# Mutations in a minibinder against an Undibacterium ribonuclease HI family protein

The binder covers an exposed β-strand of the target, a ribonuclease HI family protein from Undibacterium, along with a neighboring helix and the C-terminal tail. The surface mixes aromatic and charged side chains with backbone groups available for hydrogen bonding.

Target sequence: MKNKSALPDADWHAAFDGSCSPNPGRCRIAGVLRHLPTGESFQWARNAGEGDSSDAEYQALIALLREMERHYQAGQSVRIQGDSQVVIQDVLGTASRPAAVLAAYREEAQAILSRFPHWQLRWVPRHRNQEADQLLRQPA

Starting binder, 82 residues: MRIEILGNSGDSLMRYSRPDEDISRRAAIEEAIRRARDMARAEFGPVRLRVESIEDRPDHLEIDLKVPNADETLRAIIRFDR

Modelled complex:
């Protein structure tokens, strides 16, 4: 019997993560973007101002989306992962009570996503988002 | 080829890599400047970069860059696949 859970491979695999220490407080964001056919890889981590964990996670998603915009070519597909259920449900429109305080982020992220015809955004548990999480933990 | 962009304090702002064991010195420098410009625009908005120096080291290249309208400096480190 064959397990049926495989999805088609995407051209781009991407991950984002954000955190604040303290929460709320100083935020950092990180991202990873890989083009699987060529092996190109982009990684970043930087300060993202003051906020709470949702501010950091949304800013991380938006930074990733802007980096993808610089590299996207017609016909390519993108798989994006993160470990914030709040942000992912909010941007996908599946949150039961959309938070008004997130509206500006949501609008920006959705506007950028609308420019990509083939994308997937998936929640993963933190232990499956370690590459992005480890970038957050590396100070300069 | 691996490229790292460092900020004023020496913190790593971006890393880029591409398998390219045959890339020339000139092409690697051009790639590093491109990556630094993209990172600077993500960090500081619409900006220009100015190359201040390019220095050869035994196992990497160093490029010092200035972002005049943000009053910031960046350093790109290029390491080759060998």
């Amino acid at each position: 019997m064959k397990n049926k859970s495989a999805l088609p491979d995407a051209d781009w695999h991407a991950a984002f993560d954000g955190s604040c220490s303290p929460n709320p407080g100083r935020c950092r964001i990180a991202g990873v973007l890989r083009h699987l056919p060529t092996g190109e890889s982009f990684q970043w981590a930087r300060n993202a101002g003051e906020g709470d964990s949702s501010d950091a996670e949304y800013q991380a998603l938006i930074a990733l989306l802007r980096e993808m915009e610089r590299h996207y070519q017609a016909g390519q597909s993108v798989r994006i992962q993160g470990d914030s259920q709040v942000v992912i449900q909010d941007v996908l429109g599946t949150a039961s009570r959309p938070a008004a305080v997130l509206a500006a982020y949501r609008e920006e992220a959705q506007a950028i996503l609308s420019r990509f015809p083939h994308w997937q955004l998936r929640w993963v548990p933190r232990h499956r988002n370690q590459e992005a999480d480890q970038l957050l933990r590396q100070p300069a | 080829m691996r490229i790292e962009i460092l900020g004023n304090s020496g913190d790593s702002l971006m890393r880029y890599s591409r398998p390219d064991e045959d890339i020339s010195r000139r092409a690697a420098i051009e790639e590093a400047i491109r990556r630094a410009r993209d990172m600077a625009r993500a960090e500081f908005g619409p900006v220009r970069l100015r190359v201040e120096s390019i220095e050869d080291r035994p196992d990497h290249l160093e490029i010092d860059l200035k972002v005049p309208n943000a009053d910031e400096t960046l350093r790109a480190i290029i390491r080759f696949d060998r």

The binder's second strand initially pairs with the target strand, R15 with target Q43 and S17 with target S41, while its first helix lies near target F42 and R70. All structures and effects on binding here are a prediction model's presumably reasonable estimates, not measurements. Mutations always refer to the binder, and each mutant is built from and compared with the best design so far.

## R15Y, P19L and A42R

The mutant R15Y/P19L/A42R ranks far lower and is discarded. It has no reliably modelled binding mode. Previously, R15 hydrogen-bonds to target Q138 and P19 rests against target G39. Tyrosine lacks arginine's flexible reach, and the new helix arginine could be repelled by target R70, but these effects cannot be separated.

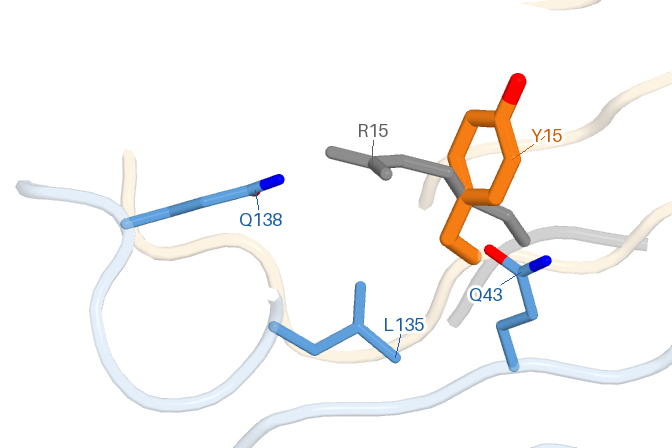
R15Y near target Q43, L135 and Q138, with the old side chain gray, the new one orange and target residues blue. Only one of the repeated predictions is pictured each time, with dashes for its possible hydrogen bonds; only those that persist from model to model count as bonds in the text.

## L13A, S17P, R35Q and D38A

Predicted affinity is lower with L13A, S17P, R35Q and D38A, so the starting design stays. Proline has no amide hydrogen, which plausibly explains the lost pairing with target S41. The binder shifts, and R15 also loses its bonds. On the helix, Q35 leaves target F42 and A38 only grazes target R70.

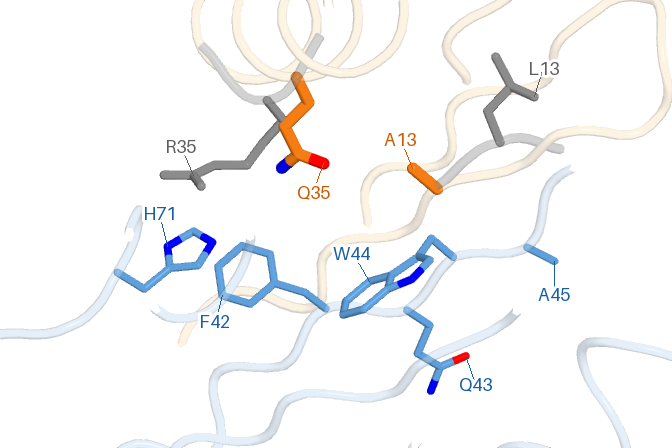
R35Q and L13A near target F42, Q43, W44, A45 and H71.

## S12N and M14F

Together, S12N and M14F are computed to be favorable, and both are carried forward. Where S12 only brushes target A45, N12 lies against target R46 and hydrogen-bonds to the backbone of target N47. F14 keeps methionine's contact with target F42, now between aromatic rings. Binder L13 gains backbone pairing with target A45, suggesting that a longer paired stretch helps.

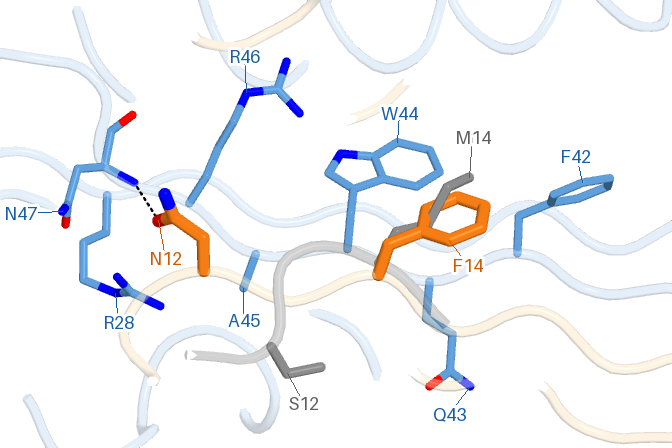
M14F and S12N beside target F42, W44, A45, R46 and N47.

## F14M, Y16D and R35A

The combination F14M/Y16D/R35A is predicted to be severely damaging and is dropped. No dependable complex emerges. All three original side chains touch target F42, and Y16 also hydrogen-bonds to target E40. Aspartate would uncover hydrophobic surface and bring a negative charge near that glutamate, both plausible costs.

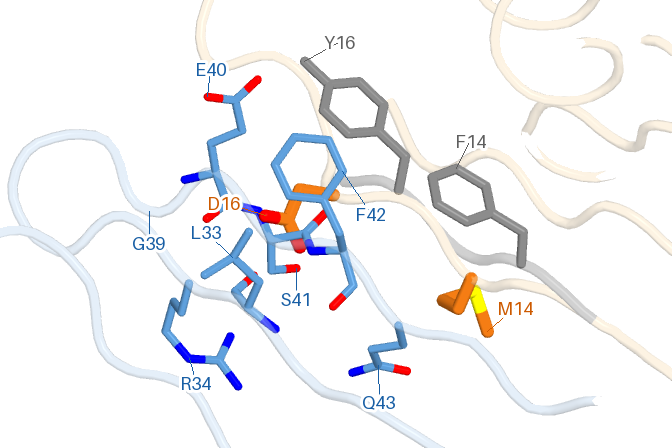
Y16D and F14M near target E40, S41 and F42, with the mutant laid onto the earlier pose.

## L6K and L13F

With L6K and L13F, predicted affinity is higher, making this the best design so far. F13 retains leucine's contacts with target W44 and A45 and also reaches target L135, apparently filling a hydrophobic patch more fully. On the first strand, K6 touches the target's terminal A140, which L6 does not. Binder F14 gains contacts with target W44 and E67.

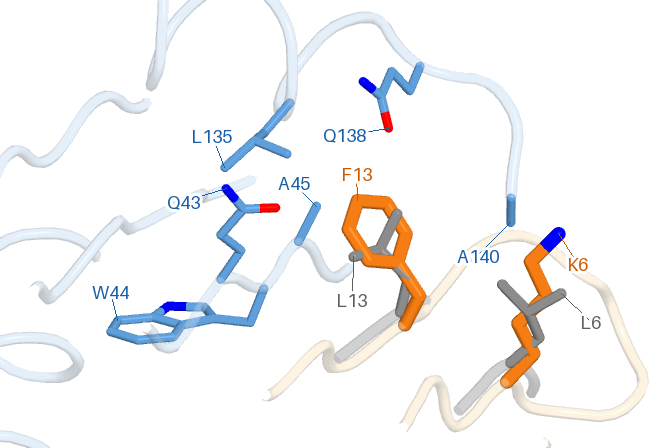
L13F and L6K near target W44, A45, L135 and A140.

## D11E, F14L and R35K

The mutations D11E, F14L and R35K are computed to be strongly unfavorable and are not kept. L14 holds target F42 but loses W44 and E67, while K35 fails to reproduce arginine's salt bridge to target E67. Loop residue 11 trades a backbone bond to target R28 for contact with R46, and binder N12 loses its contacts. Chemically conservative changes can thus add up to a substantial disturbance.

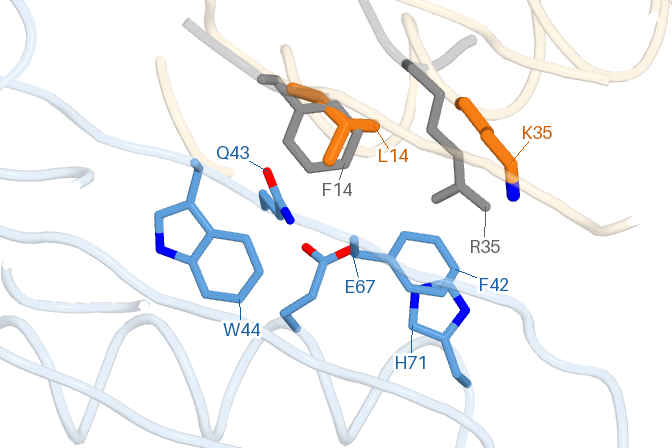
F14L and R35K near target F42, W44, E67 and H71.

## R15P and R35F

The R15P/R35F mutant ranks far lower and is set aside. Its placement on the target is uncertain. Proline cannot donate a backbone hydrogen bond, so it probably interrupts the pairing with target Q43. Phenylalanine might still touch target F42, but cannot replace the salt bridge from R35 to target E67.

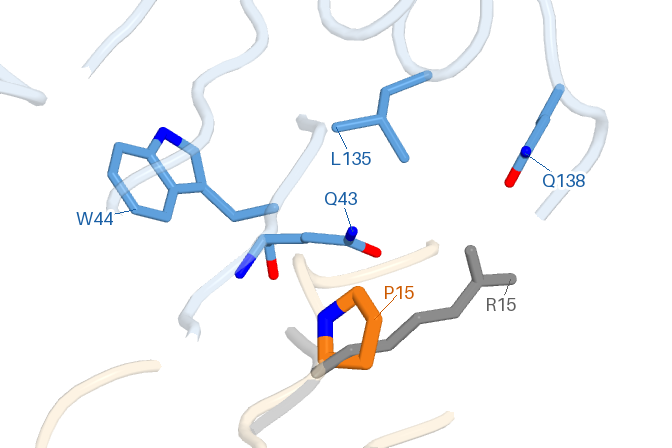
R15P near target Q43, W44, L135 and Q138, with the mutant laid onto the earlier pose.

## N8T, D38Y, E43L and F80L

The set N8T/D38Y/E43L/F80L is predicted to be advantageous and is adopted. On the helix, Y38 lies against target R70, which aspartate by now only skims, and L43 makes a new contact with target R46. Arginine offers a flat head and an aliphatic stem, so aromatic and nonpolar partners may suit it here. Positions 8 and 80 make no lasting target contact.

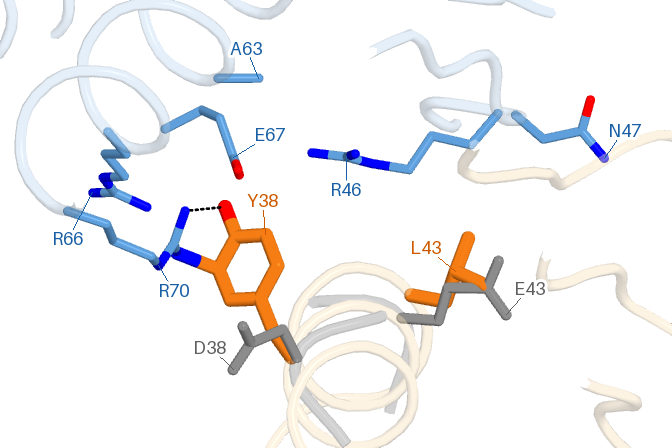
D38Y and E43L near target R46, E67 and R70.

## S9T, D11H, F13V and S17N

Predicted affinity is lower for S9T/D11H/F13V/S17N, which is not retained. H11 and N17 preserve their backbone bonds, and position 9 stays off the interface. The clearest change is at V13, which still pairs with target A45 but loses target W44, L135 and Q138, presumably because it is too short.

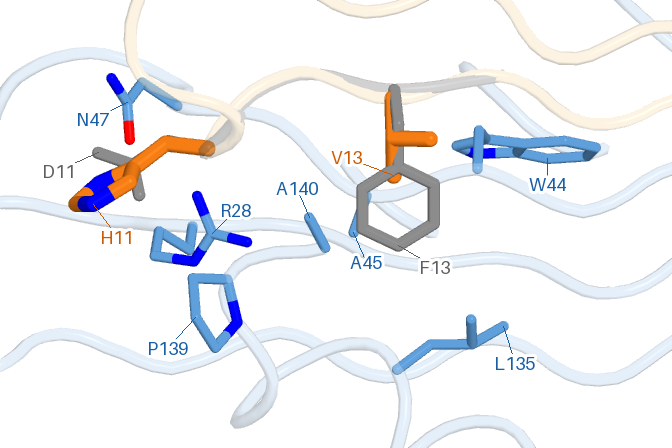
F13V and D11H near target R28, W44, A45 and L135.

## F13Y and R18Q

The pair F13Y/R18Q ranks lower and is discarded. Y13 keeps most of phenylalanine's contacts, exchanges target Q138 for A140, and hydrogen-bonds to the backbone of target L135. Q18 still touches target E40, though without a complementary charge. Burying a hydroxyl or removing that charge could be costly, but the contacts alone do not explain the decline.

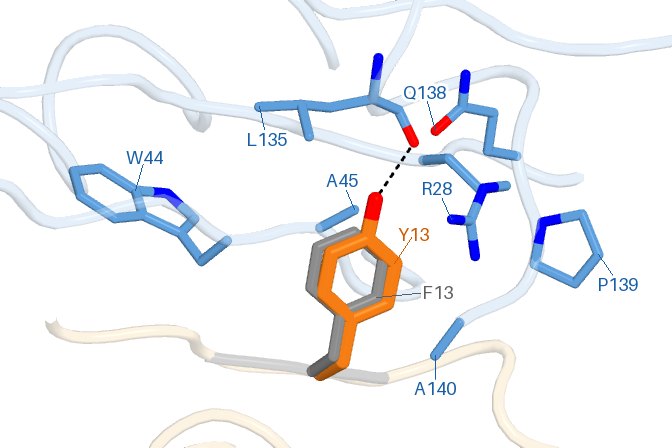
F13Y among target W44, A45, L135, Q138 and A140.

## N12Y, F14L, R15K and L43G

Combining N12Y, F14L, R15K and L43G is computed to be unfavorable, and none is kept. Each loses something: Y12 the bond to the target N47 backbone, L14 the contact with target F42, K15 the bond to target Q138, and G43 most of the contact with target R46. Binder R35 switches its salt bridge from target E67 to E40.

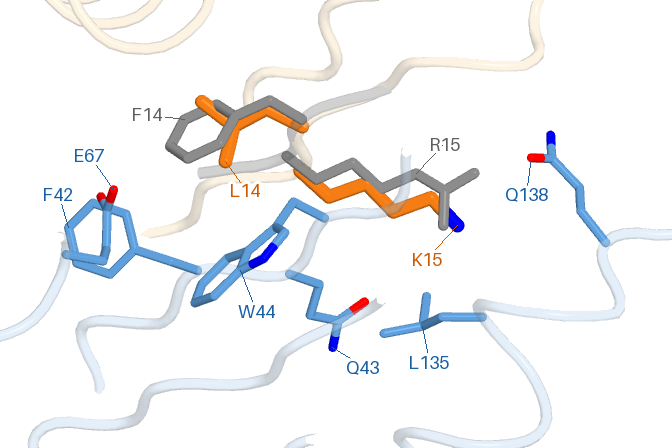
R15K and F14L near target F42, Q43, W44 and Q138.

## D11F, S17H, P19W and R35H

Predicted affinity is far lower with D11F, S17H, P19W and R35H, and the mutant is dropped. It cannot be placed with confidence. Bulky rings replace compact residues beside target R28, S41 and G39, possibly crowding both ends of the paired strand. Histidine is also unlikely to sustain the salt bridge from R35 to target E67.

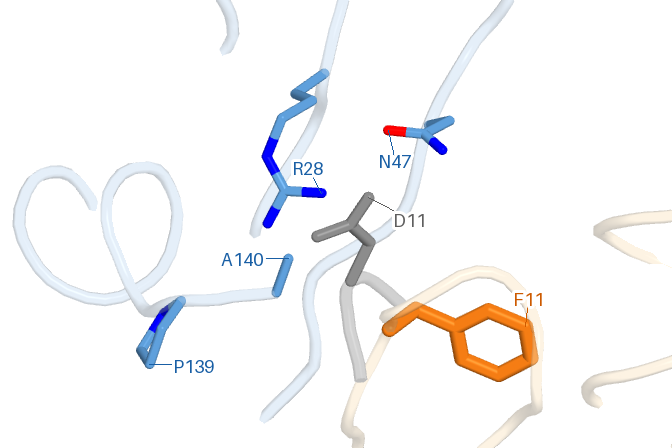
D11F near target R28, N47, P139 and A140, with the mutant laid onto the earlier pose.

## F14V and R15Y

The F14V/R15Y mutant is predicted to be damaging and is not adopted. V14 gives up target F42 and W44 and takes over the backbone pairing with target Q43. Y15 leaves target Q138 and instead meets E40 and F42. This exchange suggests that the strand slips out of register.

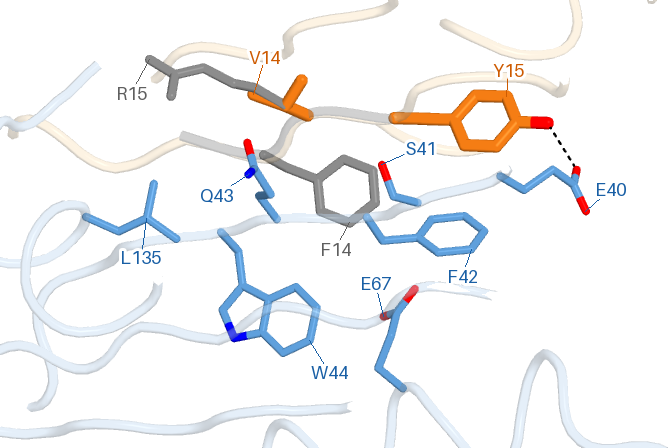
R15Y and F14V near target E40, F42, Q43 and W44.

## R57K, P68L and D81I

With R57K, P68L and D81I, the mutant ranks higher and becomes the best design so far. None of these positions touches the target steadily, so the effect is presumably indirect. Binder R2 gains a bond to the target G39 backbone, T8 reaches target A140, and D11 forms a salt bridge with target R28. Meanwhile, F13 loses target W44, and F14 loses both F42 and W44.

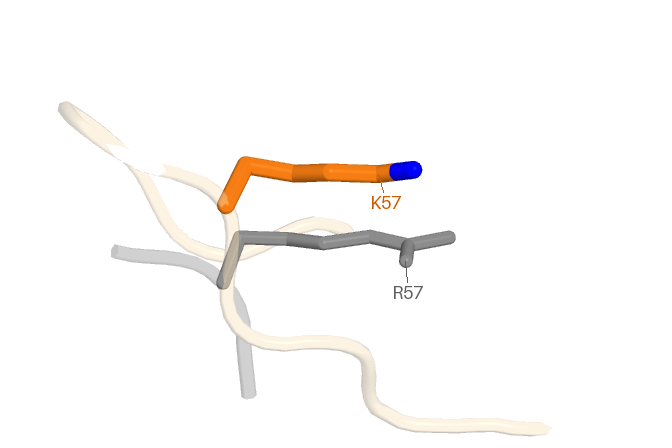
R57K, with no target residue close enough to be drawn.

## R15I and R79W

Together, R15I and R79W are computed to be unfavorable and are left behind. I15 keeps the backbone pairing, but its side chain cannot make arginine's hydrogen bonds to target Q43 and Q138. Position 79 remains off the interface. The aromatic contacts of binder F13 and F14 return, while the recent gains at R2, T8 and D11 disappear.

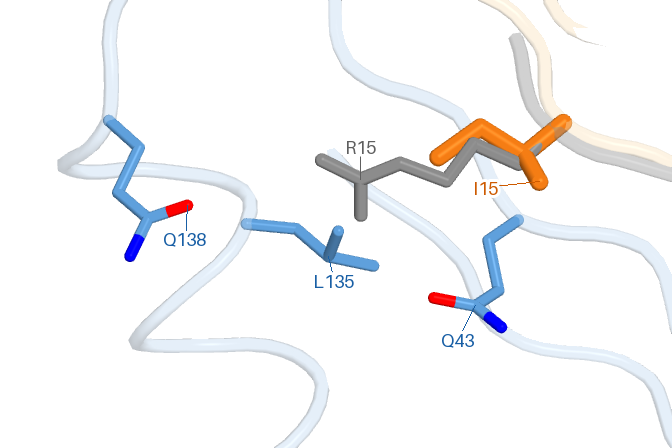
R15I near target Q43, L135 and Q138.

## A42V and L49V

Predicted affinity is higher with A42V and L49V, and both are carried forward. Binder position 42 touches target R46 before and after, with valine perhaps fitting more snugly, while position 49 has no persistent target contact. Binder R35 loses its hold on target F42 and E67, so the contacts offer no clear explanation.

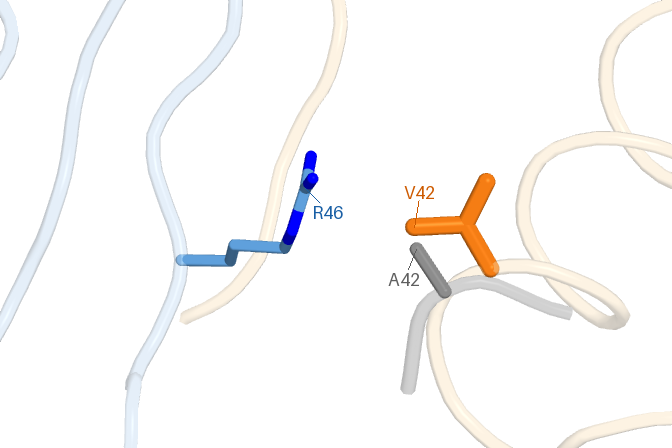
A42V beside target R46.

## L61I and L74M

The mutations L61I and L74M are predicted to be tolerated, ranking about level with the best design so far, which stays. Both exchange similar hydrophobic side chains on strands that make no lasting target contact at these positions.

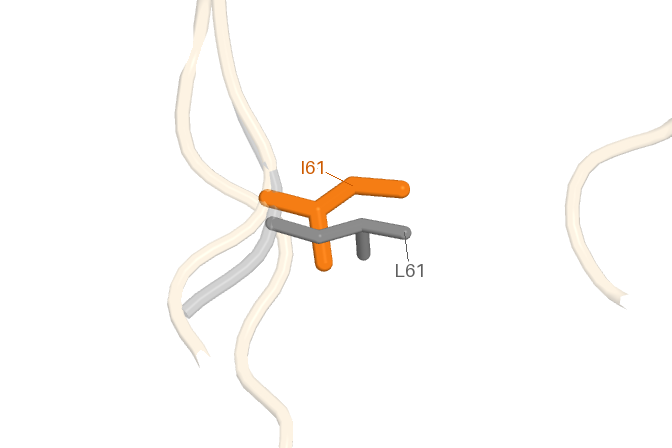
L61I, with no target residue close enough to be drawn.

## F13L, R18S, R35Q and V42A

The mutant F13L/R18S/R35Q/V42A ranks far lower and is discarded. No credible complex is modelled. Smaller side chains replace F13 against target W44, L135 and the tail, R18 against target E40, and V42 against target R46. R35 is by now only loosely in touch with target F42. Several weakened contacts may combine here.

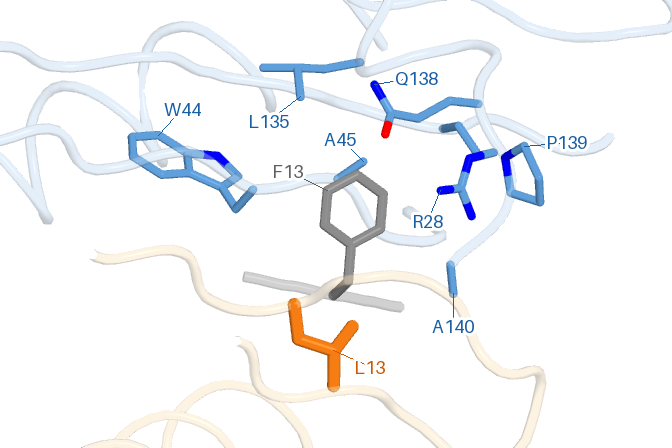
F13L near target W44, A45, L135 and Q138, with the mutant laid onto the earlier pose.

## The final design

The best design overall is the one obtained with A42V and L49V. It ranks far higher than the start, and its interface is predicted with confidence.

Final binder: MRIEIKGTSGDNFFRYSRPDEDISRRAAIEEAIRRARYMARVLFGPVRVRVESIEDKPDHLEIDLKVLNADETLRAIIRLIR

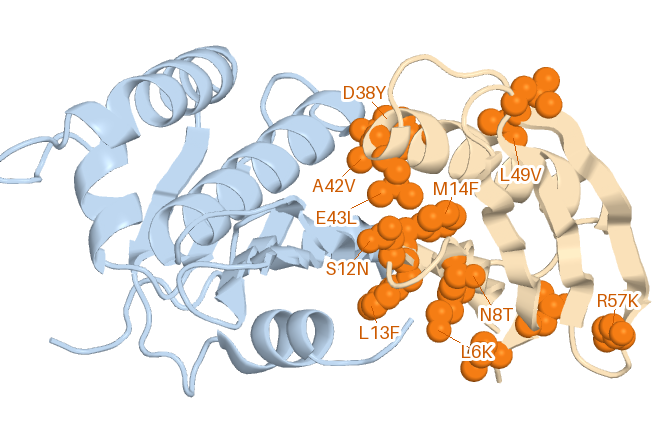
The final complex, with the target pale blue, the binder pale orange and side chains that differ from the start as orange spheres.

## What the target wants from a binder

The predictions favor a strand whose positions 13, 15 and 17 pair with target A45, Q43 and S41. Its preferred side chains are phenylalanine at 13 against target W44 and L135, arginine at 15 for hydrogen bonds to target Q43 and Q138, and asparagine at 12 for the target N47 backbone. Binder Y16 and R18 complement target E40, Y16 also covers target F42, and compact D11, S17 and P19 flank the pairing.

On the helix, the predictions favor tyrosine at 38, touching target R70 and hydrogen-bonding to E67, with nonpolar V42 and L43 against target R46. Binder F14 and R35 also seem worth keeping: every mutant replacing them ranks lower, although neither makes a firm contact in the final model.

Because all mutations come in groups, these individual preferences remain inferences. The predictions argue against proline at the paired positions, smaller side chains at 13 and 14, replacement of R15, an acid facing target E40, and added bulk at the strand's ends.